Biochemist: The target is 8-oxo-dGTP diphosphatase from Pseudomonadota: MTIHVVAGALVDDSRVLLAQRKPDAHLGGLWEFPGGKVEPGEDAGSALKRELSEEIGILVVNAEPLLAHTHHYPDKSVLLDVWTVTQWEGEPHGREGQRLAWVAAPEIPDWPLPAADAPVVAKLIASLEAKA

The starting binder is an 88-residue minibinder: SEEEQRILERIFKRVKGEKYAPRLKALAELARKDEEFWEIFITVMRLLLEKGSSPRYRWFAKSFVEWFAEKFGLSKEEKRELLEVLLQ

The predicted pose of the binder on its target:
Amino acid sequence: MTIHVVAGALVDDSRVLLAQRKPDAHLGGLWEFPGGKVEPGEDAGSALKRELSEEIGILVVNAEPLLAHTHHYPDKSVLLDVWTVTQWEGEPHGREGQRLAWVAAPEIPDWPLPAADAPVVAKLIASLEAKA
Amino acid sequence: SEEEQRILERIFKRVKGEKYAPRLKALAELARKDEEFWEIFITVMRLLLEKGSSPRYRWFAKSFVEWFAEKFGLSKEEKRELLEVLLQ
């Protein structure tokens, strides 16, 4: 069974927003890009907008695909579909009680993230360096 | 590119032991088959040069090895060898 998950890497002046997973969640305490499951009948862009509004209170204005890849766990597979978000309305805040942190992109590997995120982080760093 | 070439040359010089350089070269050639994958691979190599001694980078490198191994169907032994190369 493959679960489609979208996530948004919000970029502001070469800093990227990370959200800390709640302690009682799967992989609690790790940092991640905010996002969630795509619902039946929903496209990825719509899911991204909905999840980011629900989790951090923003309205996405501009987002582009960054990297999508499938990560295999013992009991399920996850299609992790990450988008770069460069324009939004509102101030990001943890609407579900999660902590948020703005992290310089090259420093992200120093933060505790899930295993599935490493190639996304590498791609994000490469993308931001190409634009500089 | 010239920057990518310099990164690879510095990584090859950093790799200890004669057995690891051919293995890293083979991995680099495999990565060249896909532009997006190459971009990710070369970025990880650069991060190794910059952050290789950081305790948290070791976790990051392990995560990358899992992704790389899945893409190319590496065995458990090949995964272990790749990780040894990255974390010397």

Where do they meet?

Structural biologist: The binder's third and fourth helices cover the target's stretch from Pro106 to Glu129, mostly helical, and strand residues including Leu67, His69 and His72. Nonpolar side chains lie among the charged Asp110, Lys123 and Glu129. The structures and binding effects here, however believable, are computed rather than measured.

Biochemist: Each variant edits the best binder so far, the parent. What happens with leucine in place of Glu36, asparagine in place of Ser54 and valine in place of Phe60?

Structural biologist: On the target, Glu36 touches Leu67 and pairs with Lys123, Ser54 hydrogen-bonds to Asp110, and Phe60 rests on Pro109, Ala118 and Val121. Predicted affinity falls sharply, and no reliable pose emerges. Valine may underfill that nonpolar patch, but any of the edits could be responsible.

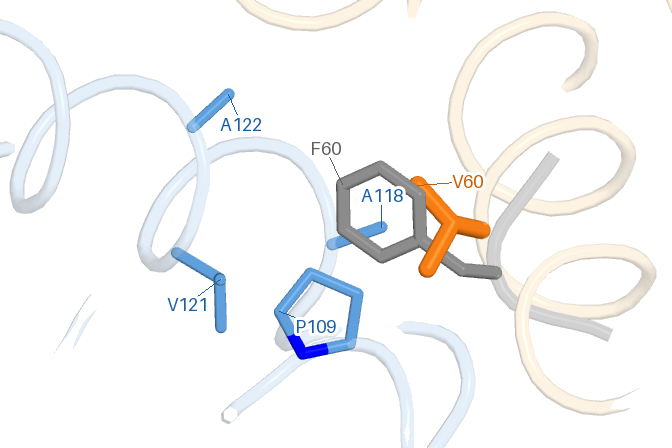
Valine (orange) in place of Phe60 (gray), overlaid on the parent's pose, with the target's Pro109, Ala118, Val121 and Ala122 in blue. Each close-up shows one of several predicted models, with close polar atoms joined by dashes; some don't hold up in repeat predictions, and the text doesn't count them.

Biochemist: And histidine in place of Trp59, with asparagine in place of Ser63?

Structural biologist: Trp59 lies against the target's Leu113, and Ser63 against its Ala115. Predicted affinity rises, making this the parent. Asn63 still meets Ala115, while His59 has no consistent partner and Leu47 leaves the target's Ile125. The contacts don't explain the gain.

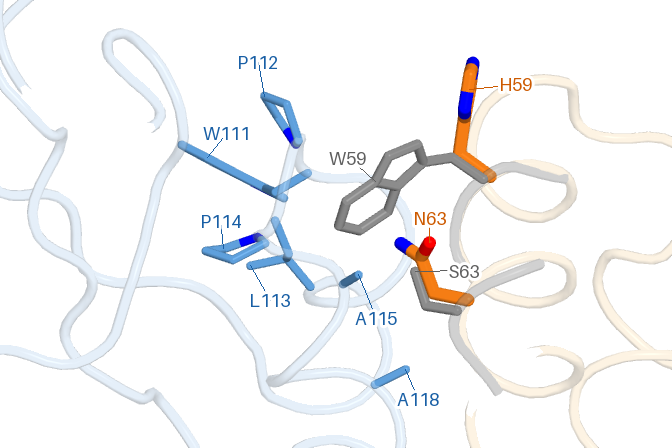
Histidine in place of Trp59 and asparagine in place of Ser63, near the target's Leu113 and Ala115.

Biochemist: What about tyrosine in place of Lys51 and leucine in place of Phe60?

Structural biologist: Lys51 forms a salt bridge with the target's Asp110, and Phe60 covers the nonpolar patch. The result is a steep fall in predicted affinity, with no dependable pose. Losing the charge, the ring or both may be the cause.

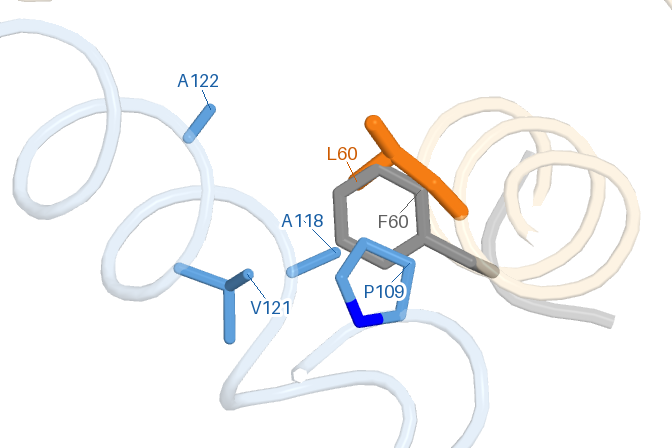
Leucine in place of Phe60, by the target's Pro109, Ala118 and Val121.

Biochemist: Phenylalanine in place of Ile40, and tryptophan in place of Arg46?

Structural biologist: Ile40 nestles among the target's Leu67, Pro119 and Lys123, while Arg46 pairs with its Glu129. Predicted affinity falls a long way, and the binder cannot be placed with confidence. A ring may crowd position 40, and tryptophan cannot form the salt bridge.

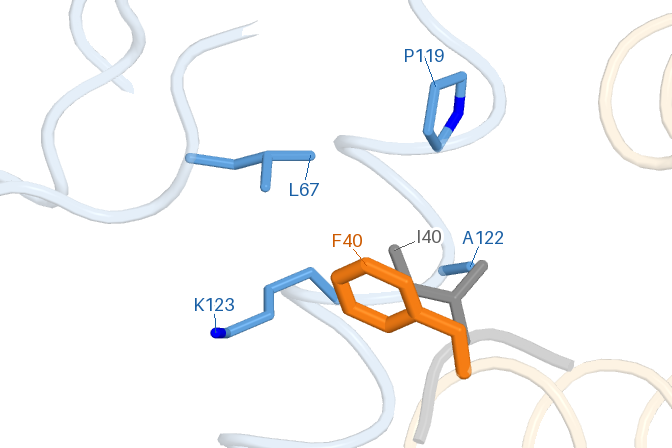
Phenylalanine in place of Ile40, by the target's Leu67, Pro119 and Lys123.

Biochemist: How about lysine in place of Arg46 and glycine in place of Ser53?

Structural biologist: Arg46 has that bridge to Glu129, and Ser53, in a loop, has no regular partner. Predicted affinity is about unchanged, so the parent stays. Lys46 keeps the bridge, suggesting that either positive side chain serves, and Gly53 remains uninvolved.

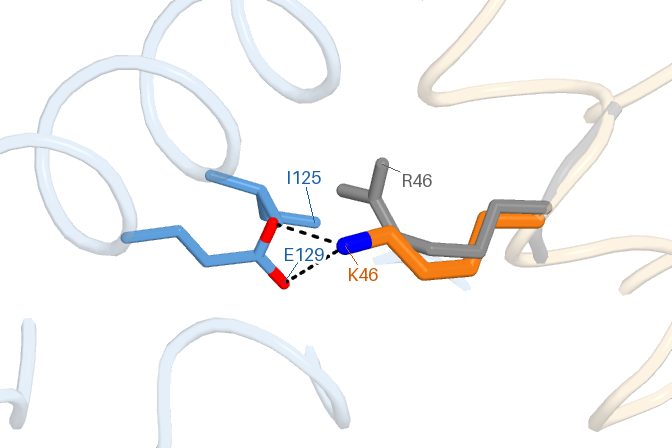
Lysine in place of Arg46, near the target's Ile125 and Glu129.

Biochemist: Take phenylalanine in place of Tyr57, tyrosine in place of Trp67 and glutamine in place of Glu70.

Structural biologist: On the target, Tyr57 grazes Pro109 and Asp110, Trp67 lies on His69 and Pro119, and Glu70 hydrogen-bonds to His72. Here predicted affinity rises, and all three edits carry forward. Phe57 settles on Pro109, Tyr67 keeps the old partners, and Gln70 touches His72 while bonding to the backbone of the target's Thr70. Lys51 also reaches the target's Pro106 backbone. Better ring packing against proline may help, though no edit is isolated.

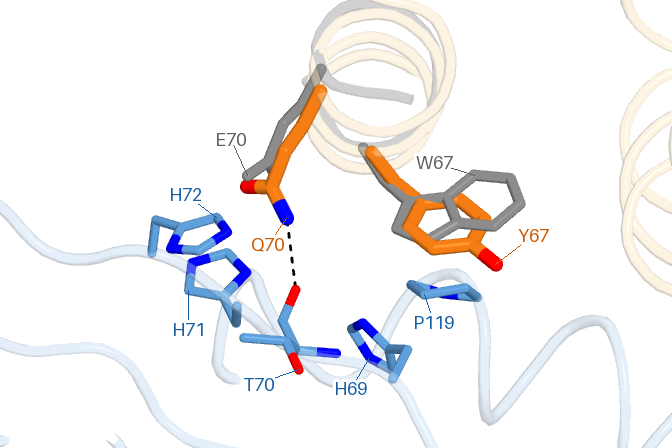
Tyrosine in place of Trp67 and glutamine in place of Glu70, with the target's His69, Thr70, His72 and Pro119.

Biochemist: What of glycine in place of Pro22 and serine in place of Leu48?

Structural biologist: Neither original, in the second and third helices respectively, makes lasting contact with the target. Predicted affinity rises, giving a new parent. The replacements make none either, but Ile40 gains the target's Ala122, and His59 hydrogen-bonds to its Leu113 backbone. The effect is presumably indirect, perhaps through how the helices sit.

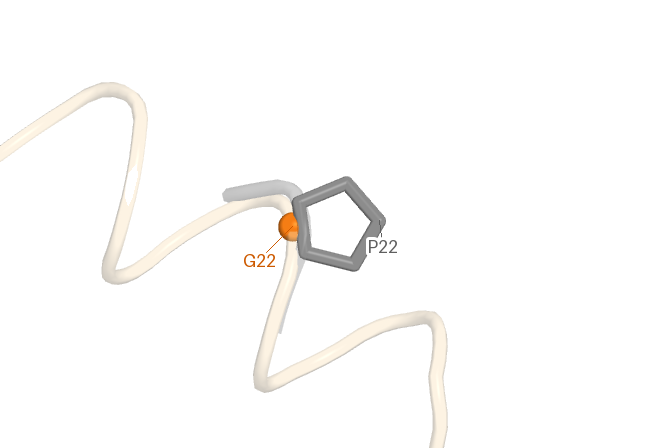
Glycine in place of Pro22, with no target residue near enough to draw.

Biochemist: Phenylalanine in place of Arg56, with leucine in place of Phe57?

Structural biologist: Arg56 leans on the target's Asp110, and Phe57 on its Pro109. This variant's predicted affinity falls. Phe56 spreads over the target's Asp110, Trp111 and Pro112, but Leu57 only brushes Pro109 and Asp110. The added packing may not repay the loss of the ring at 57.

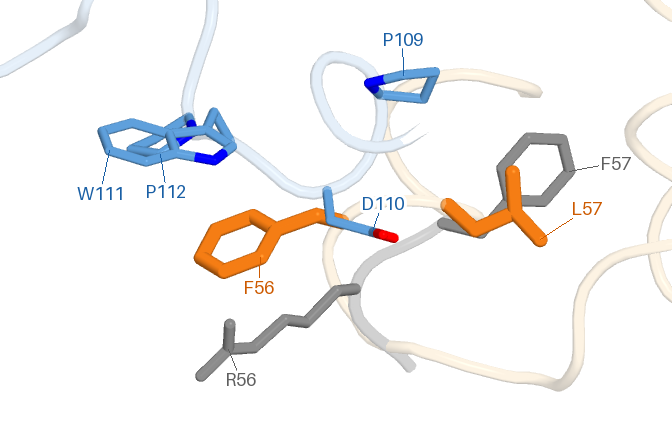
Phenylalanine in place of Arg56 and leucine in place of Phe57, along the target's Pro109 to Pro112.

Biochemist: Suppose we have aspartate in place of Glu39, methionine in place of Phe60 and aspartate in place of Asn63.

Structural biologist: On the target, Glu39 pairs with Lys123 and touches Ala126, Phe60 covers its patch, and Asn63 meets Ala115. There is a large fall in predicted affinity. Asp39 keeps only the bridge, Met60 misses Val121, and Asp63 puts a charge against Ala115. Phe57 also slips off Pro109. Poorer nonpolar coverage is one plausible cause.

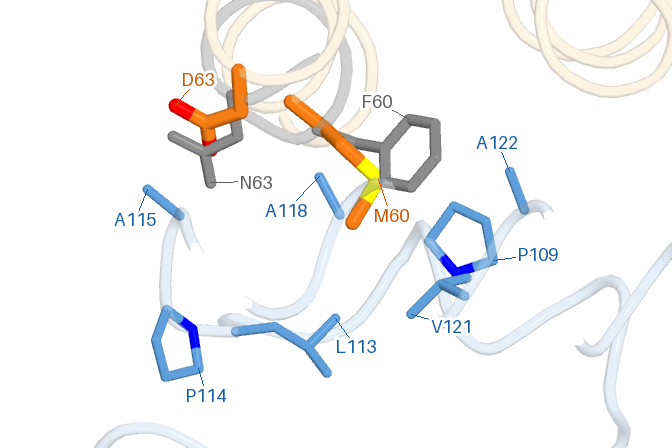
Methionine in place of Phe60 and aspartate in place of Asn63, near the target's Pro109, Ala115, Ala118 and Val121.

Biochemist: And glycine in place of Glu36, with glutamine in place of Asn63?

Structural biologist: Glu36 engages the target's Leu67 and Lys123, and Asn63 its Ala115. Predicted affinity falls heavily. Gln63 bonds to the target's backbone at Pro114 and Ala118, but Gly36 scarcely reaches Lys123, and Phe57 and His59 lose their holds on Pro109 and Leu113. The missing salt bridge could be costly, or the longer glutamine could displace its helix.

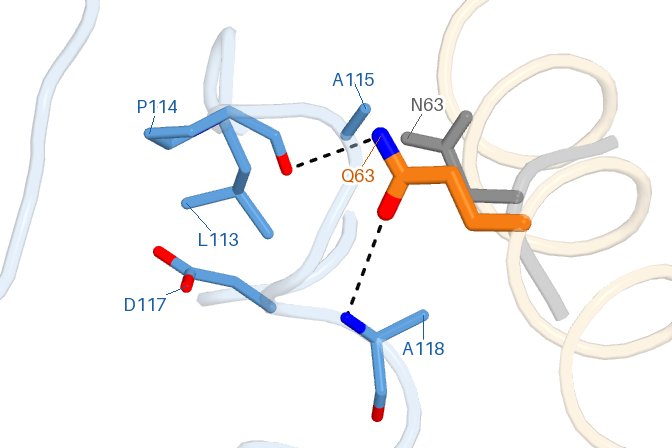
Glutamine in place of Asn63, beside the target's Pro114, Ala115 and Ala118.

Biochemist: Asparagine in place of Tyr67 and lysine in place of Gln70?

Structural biologist: Tyr67 rests on the target's His69 and Pro119, and Gln70 on its His72. Predicted affinity falls. Asn67 keeps Pro119 and bonds to the target's His71 and Ala115 backbone, but leaves His69. Lys70 bonds to the His72 backbone. These hydrogen bonds seem a poor exchange for the lost packing.

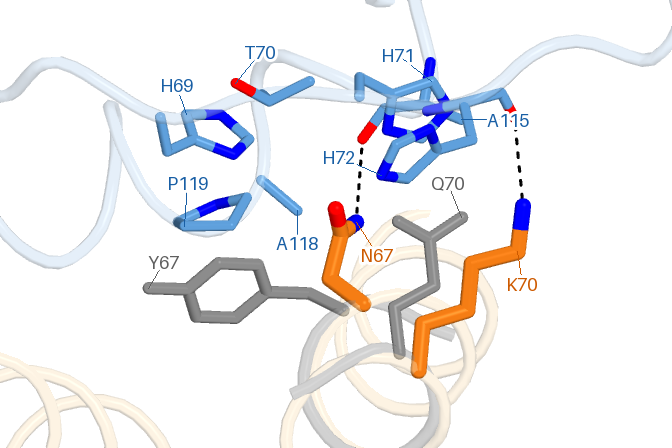
Asparagine in place of Tyr67 and lysine in place of Gln70, by the target's His69, His71, His72 and Pro119.

Biochemist: What does aspartate in place of Glu36 do alone?

Structural biologist: Glu36 touches the target's Leu67 and pairs with its Lys123. Predicted affinity holds about level, and the parent stands. Asp36 gives up Leu67 but keeps the bridge, so charge probably matters more than length.

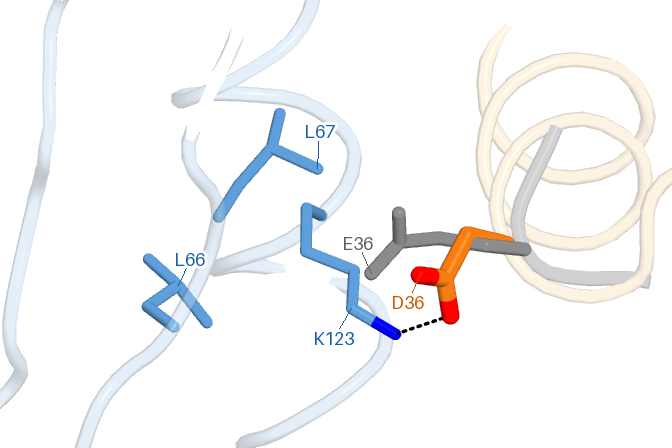
Aspartate in place of Glu36, near the target's Leu67 and Lys123.

Biochemist: Then serine in place of Ile40 and proline in place of Arg56?

Structural biologist: On the target, Ile40 contacts Leu67, Pro119, Ala122 and Lys123, and Arg56 contacts Asp110. Little changes in predicted affinity, so neither edit is kept. Ser40 retains only Ala122, and Pro56 still meets Asp110. The binder's Phe60 and Phe64 now reach Ala122, perhaps compensating.

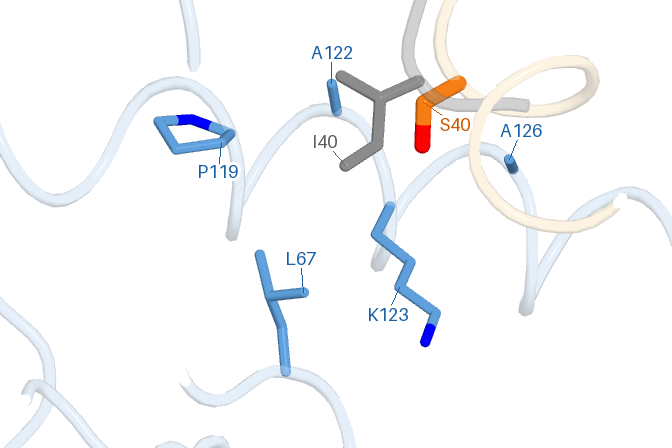
Serine in place of Ile40, facing the target's Leu67, Pro119, Ala122 and Lys123.

Biochemist: And tryptophan in place of Ile40, by itself?

Structural biologist: That replaces the same side chain, between the target's Leu67 and its helix. Predicted affinity falls steeply. Trp40 touches Leu67 and Lys123 but misses Pro119 and Ala122. With serine tolerated and phenylalanine part of another large loss, the space appears too tight for a ring.

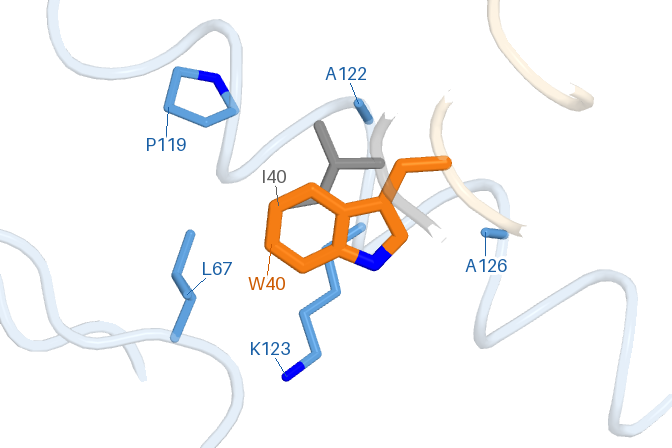
Tryptophan in place of Ile40, by the target's Leu67, Pro119, Ala122 and Lys123.

Biochemist: Consider tyrosine in place of Thr43, glycine in place of Val44 and tryptophan in place of Phe60.

Structural biologist: Thr43 sits on the target's Ala122 and Ile125, Val44 skims Ala122, and Phe60 fills the neighbouring patch. Predicted affinity falls far below the parent's, leaving no trustworthy pose. Larger rings may wedge the helices apart, and glycine may weaken the binder's helix.

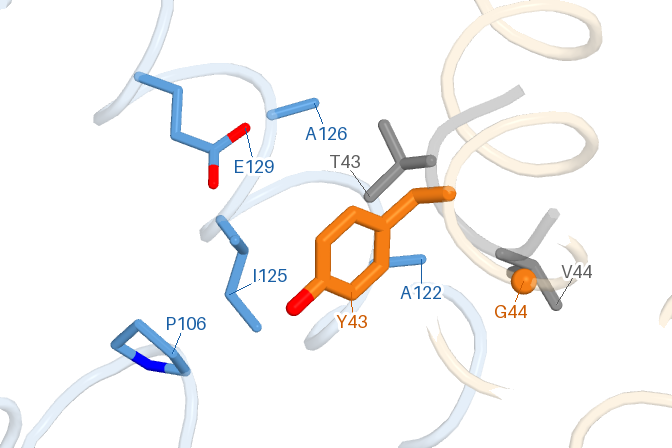
Tyrosine in place of Thr43 and glycine in place of Val44, near the target's Ala122 and Ile125.

Biochemist: Tryptophan in place of Glu36, with leucine in place of Phe57?

Structural biologist: Glu36 meets the target's Leu67 and Lys123, and Phe57 its Pro109. Together the edits bring a marked fall in predicted affinity. Trp36 hardly contacts Lys123, Leu57 hardly contacts Pro109, and Ile40 and Leu47 lose the target's Leu67 and Ile125. Both the acid and the ring may be missed.

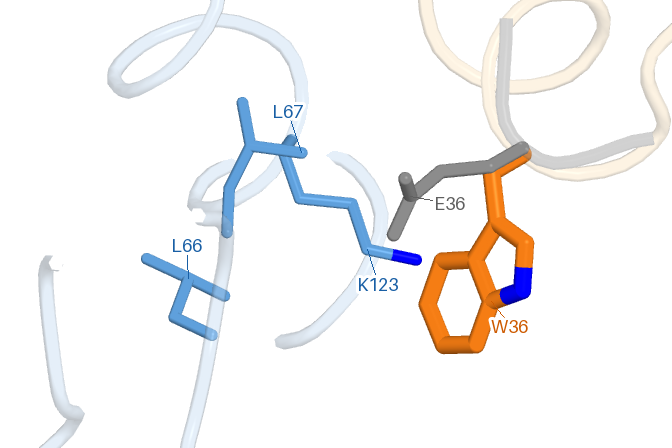
Tryptophan in place of Glu36, by the target's Leu67 and Lys123.

Biochemist: What about valine in place of Glu39?

Structural biologist: Glu39 lies against the target's Lys123 and Ala126, forming a salt bridge with the lysine. Predicted affinity rises, and the edit is kept. Val39 only grazes those residues, while Glu36 now packs against Lys123 besides pairing with it. Perhaps one acid suffices there and a second competes.

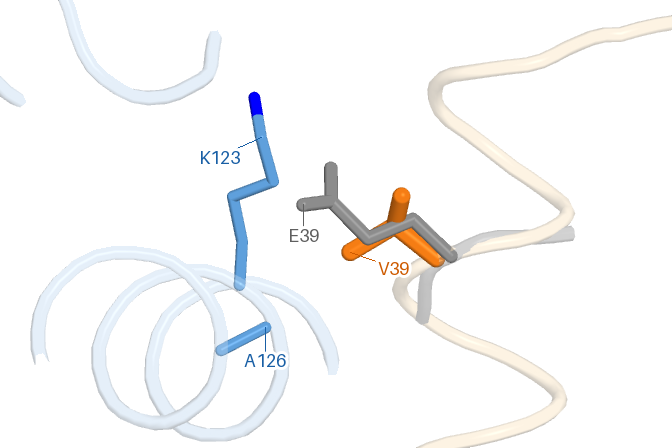
Valine in place of Glu39, near the target's Lys123 and Ala126.

Biochemist: Which design is best overall?

Structural biologist: That last variant, with a confidently modelled interface and predicted affinity far above the start. It carries Gly22, Val39, Ser48, Phe57, His59, Asn63, Tyr67 and Gln70: SEEEQRILERIFKRVKGEKYAGRLKALAELARKDEEFWVIFITVMRLSLEKGSSPRFRHFAKNFVEYFAQKFGLSKEEKRELLEVLLQ

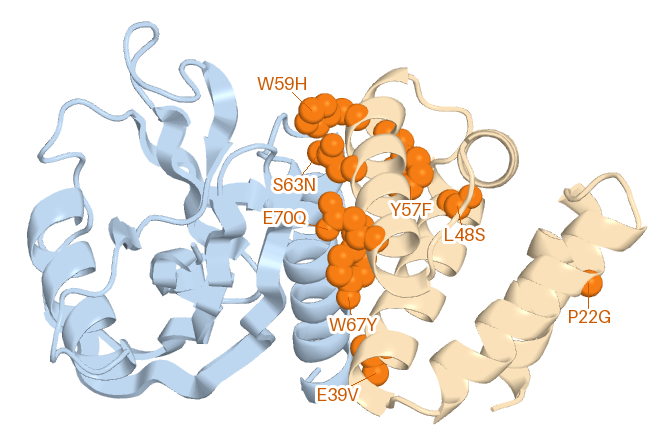
The final complex, target pale blue and binder pale orange, with side chains that differ from the start as orange spheres.

Biochemist: So what does this target want from a binder?

Structural biologist: The predictions favor aromatic packing along the binder's fourth helix: Phe57 on the target's Pro109, Phe60 on Pro109, Ala118 and Val121, and Tyr67 on His69 and Pro119. His59, Asn63 and Gln70 accompany them, meeting the target's Leu113 backbone, Ala115 and His72. On the third helix they favor compact side chains at 40 and 43, against the target's Ala122, and complementary charges: an acid at 36 for Lys123, arginine or lysine at 46 for Glu129, and Lys51 for Asp110. Valine is preferred to glutamate at 39.

They disfavor bulk at 40, most clearly tryptophan. Replacing Phe60, removing the acid at 36, and giving up the rings at 57 or 67 also accompany falls in predicted affinity, though always alongside other edits, so those warnings are less certain.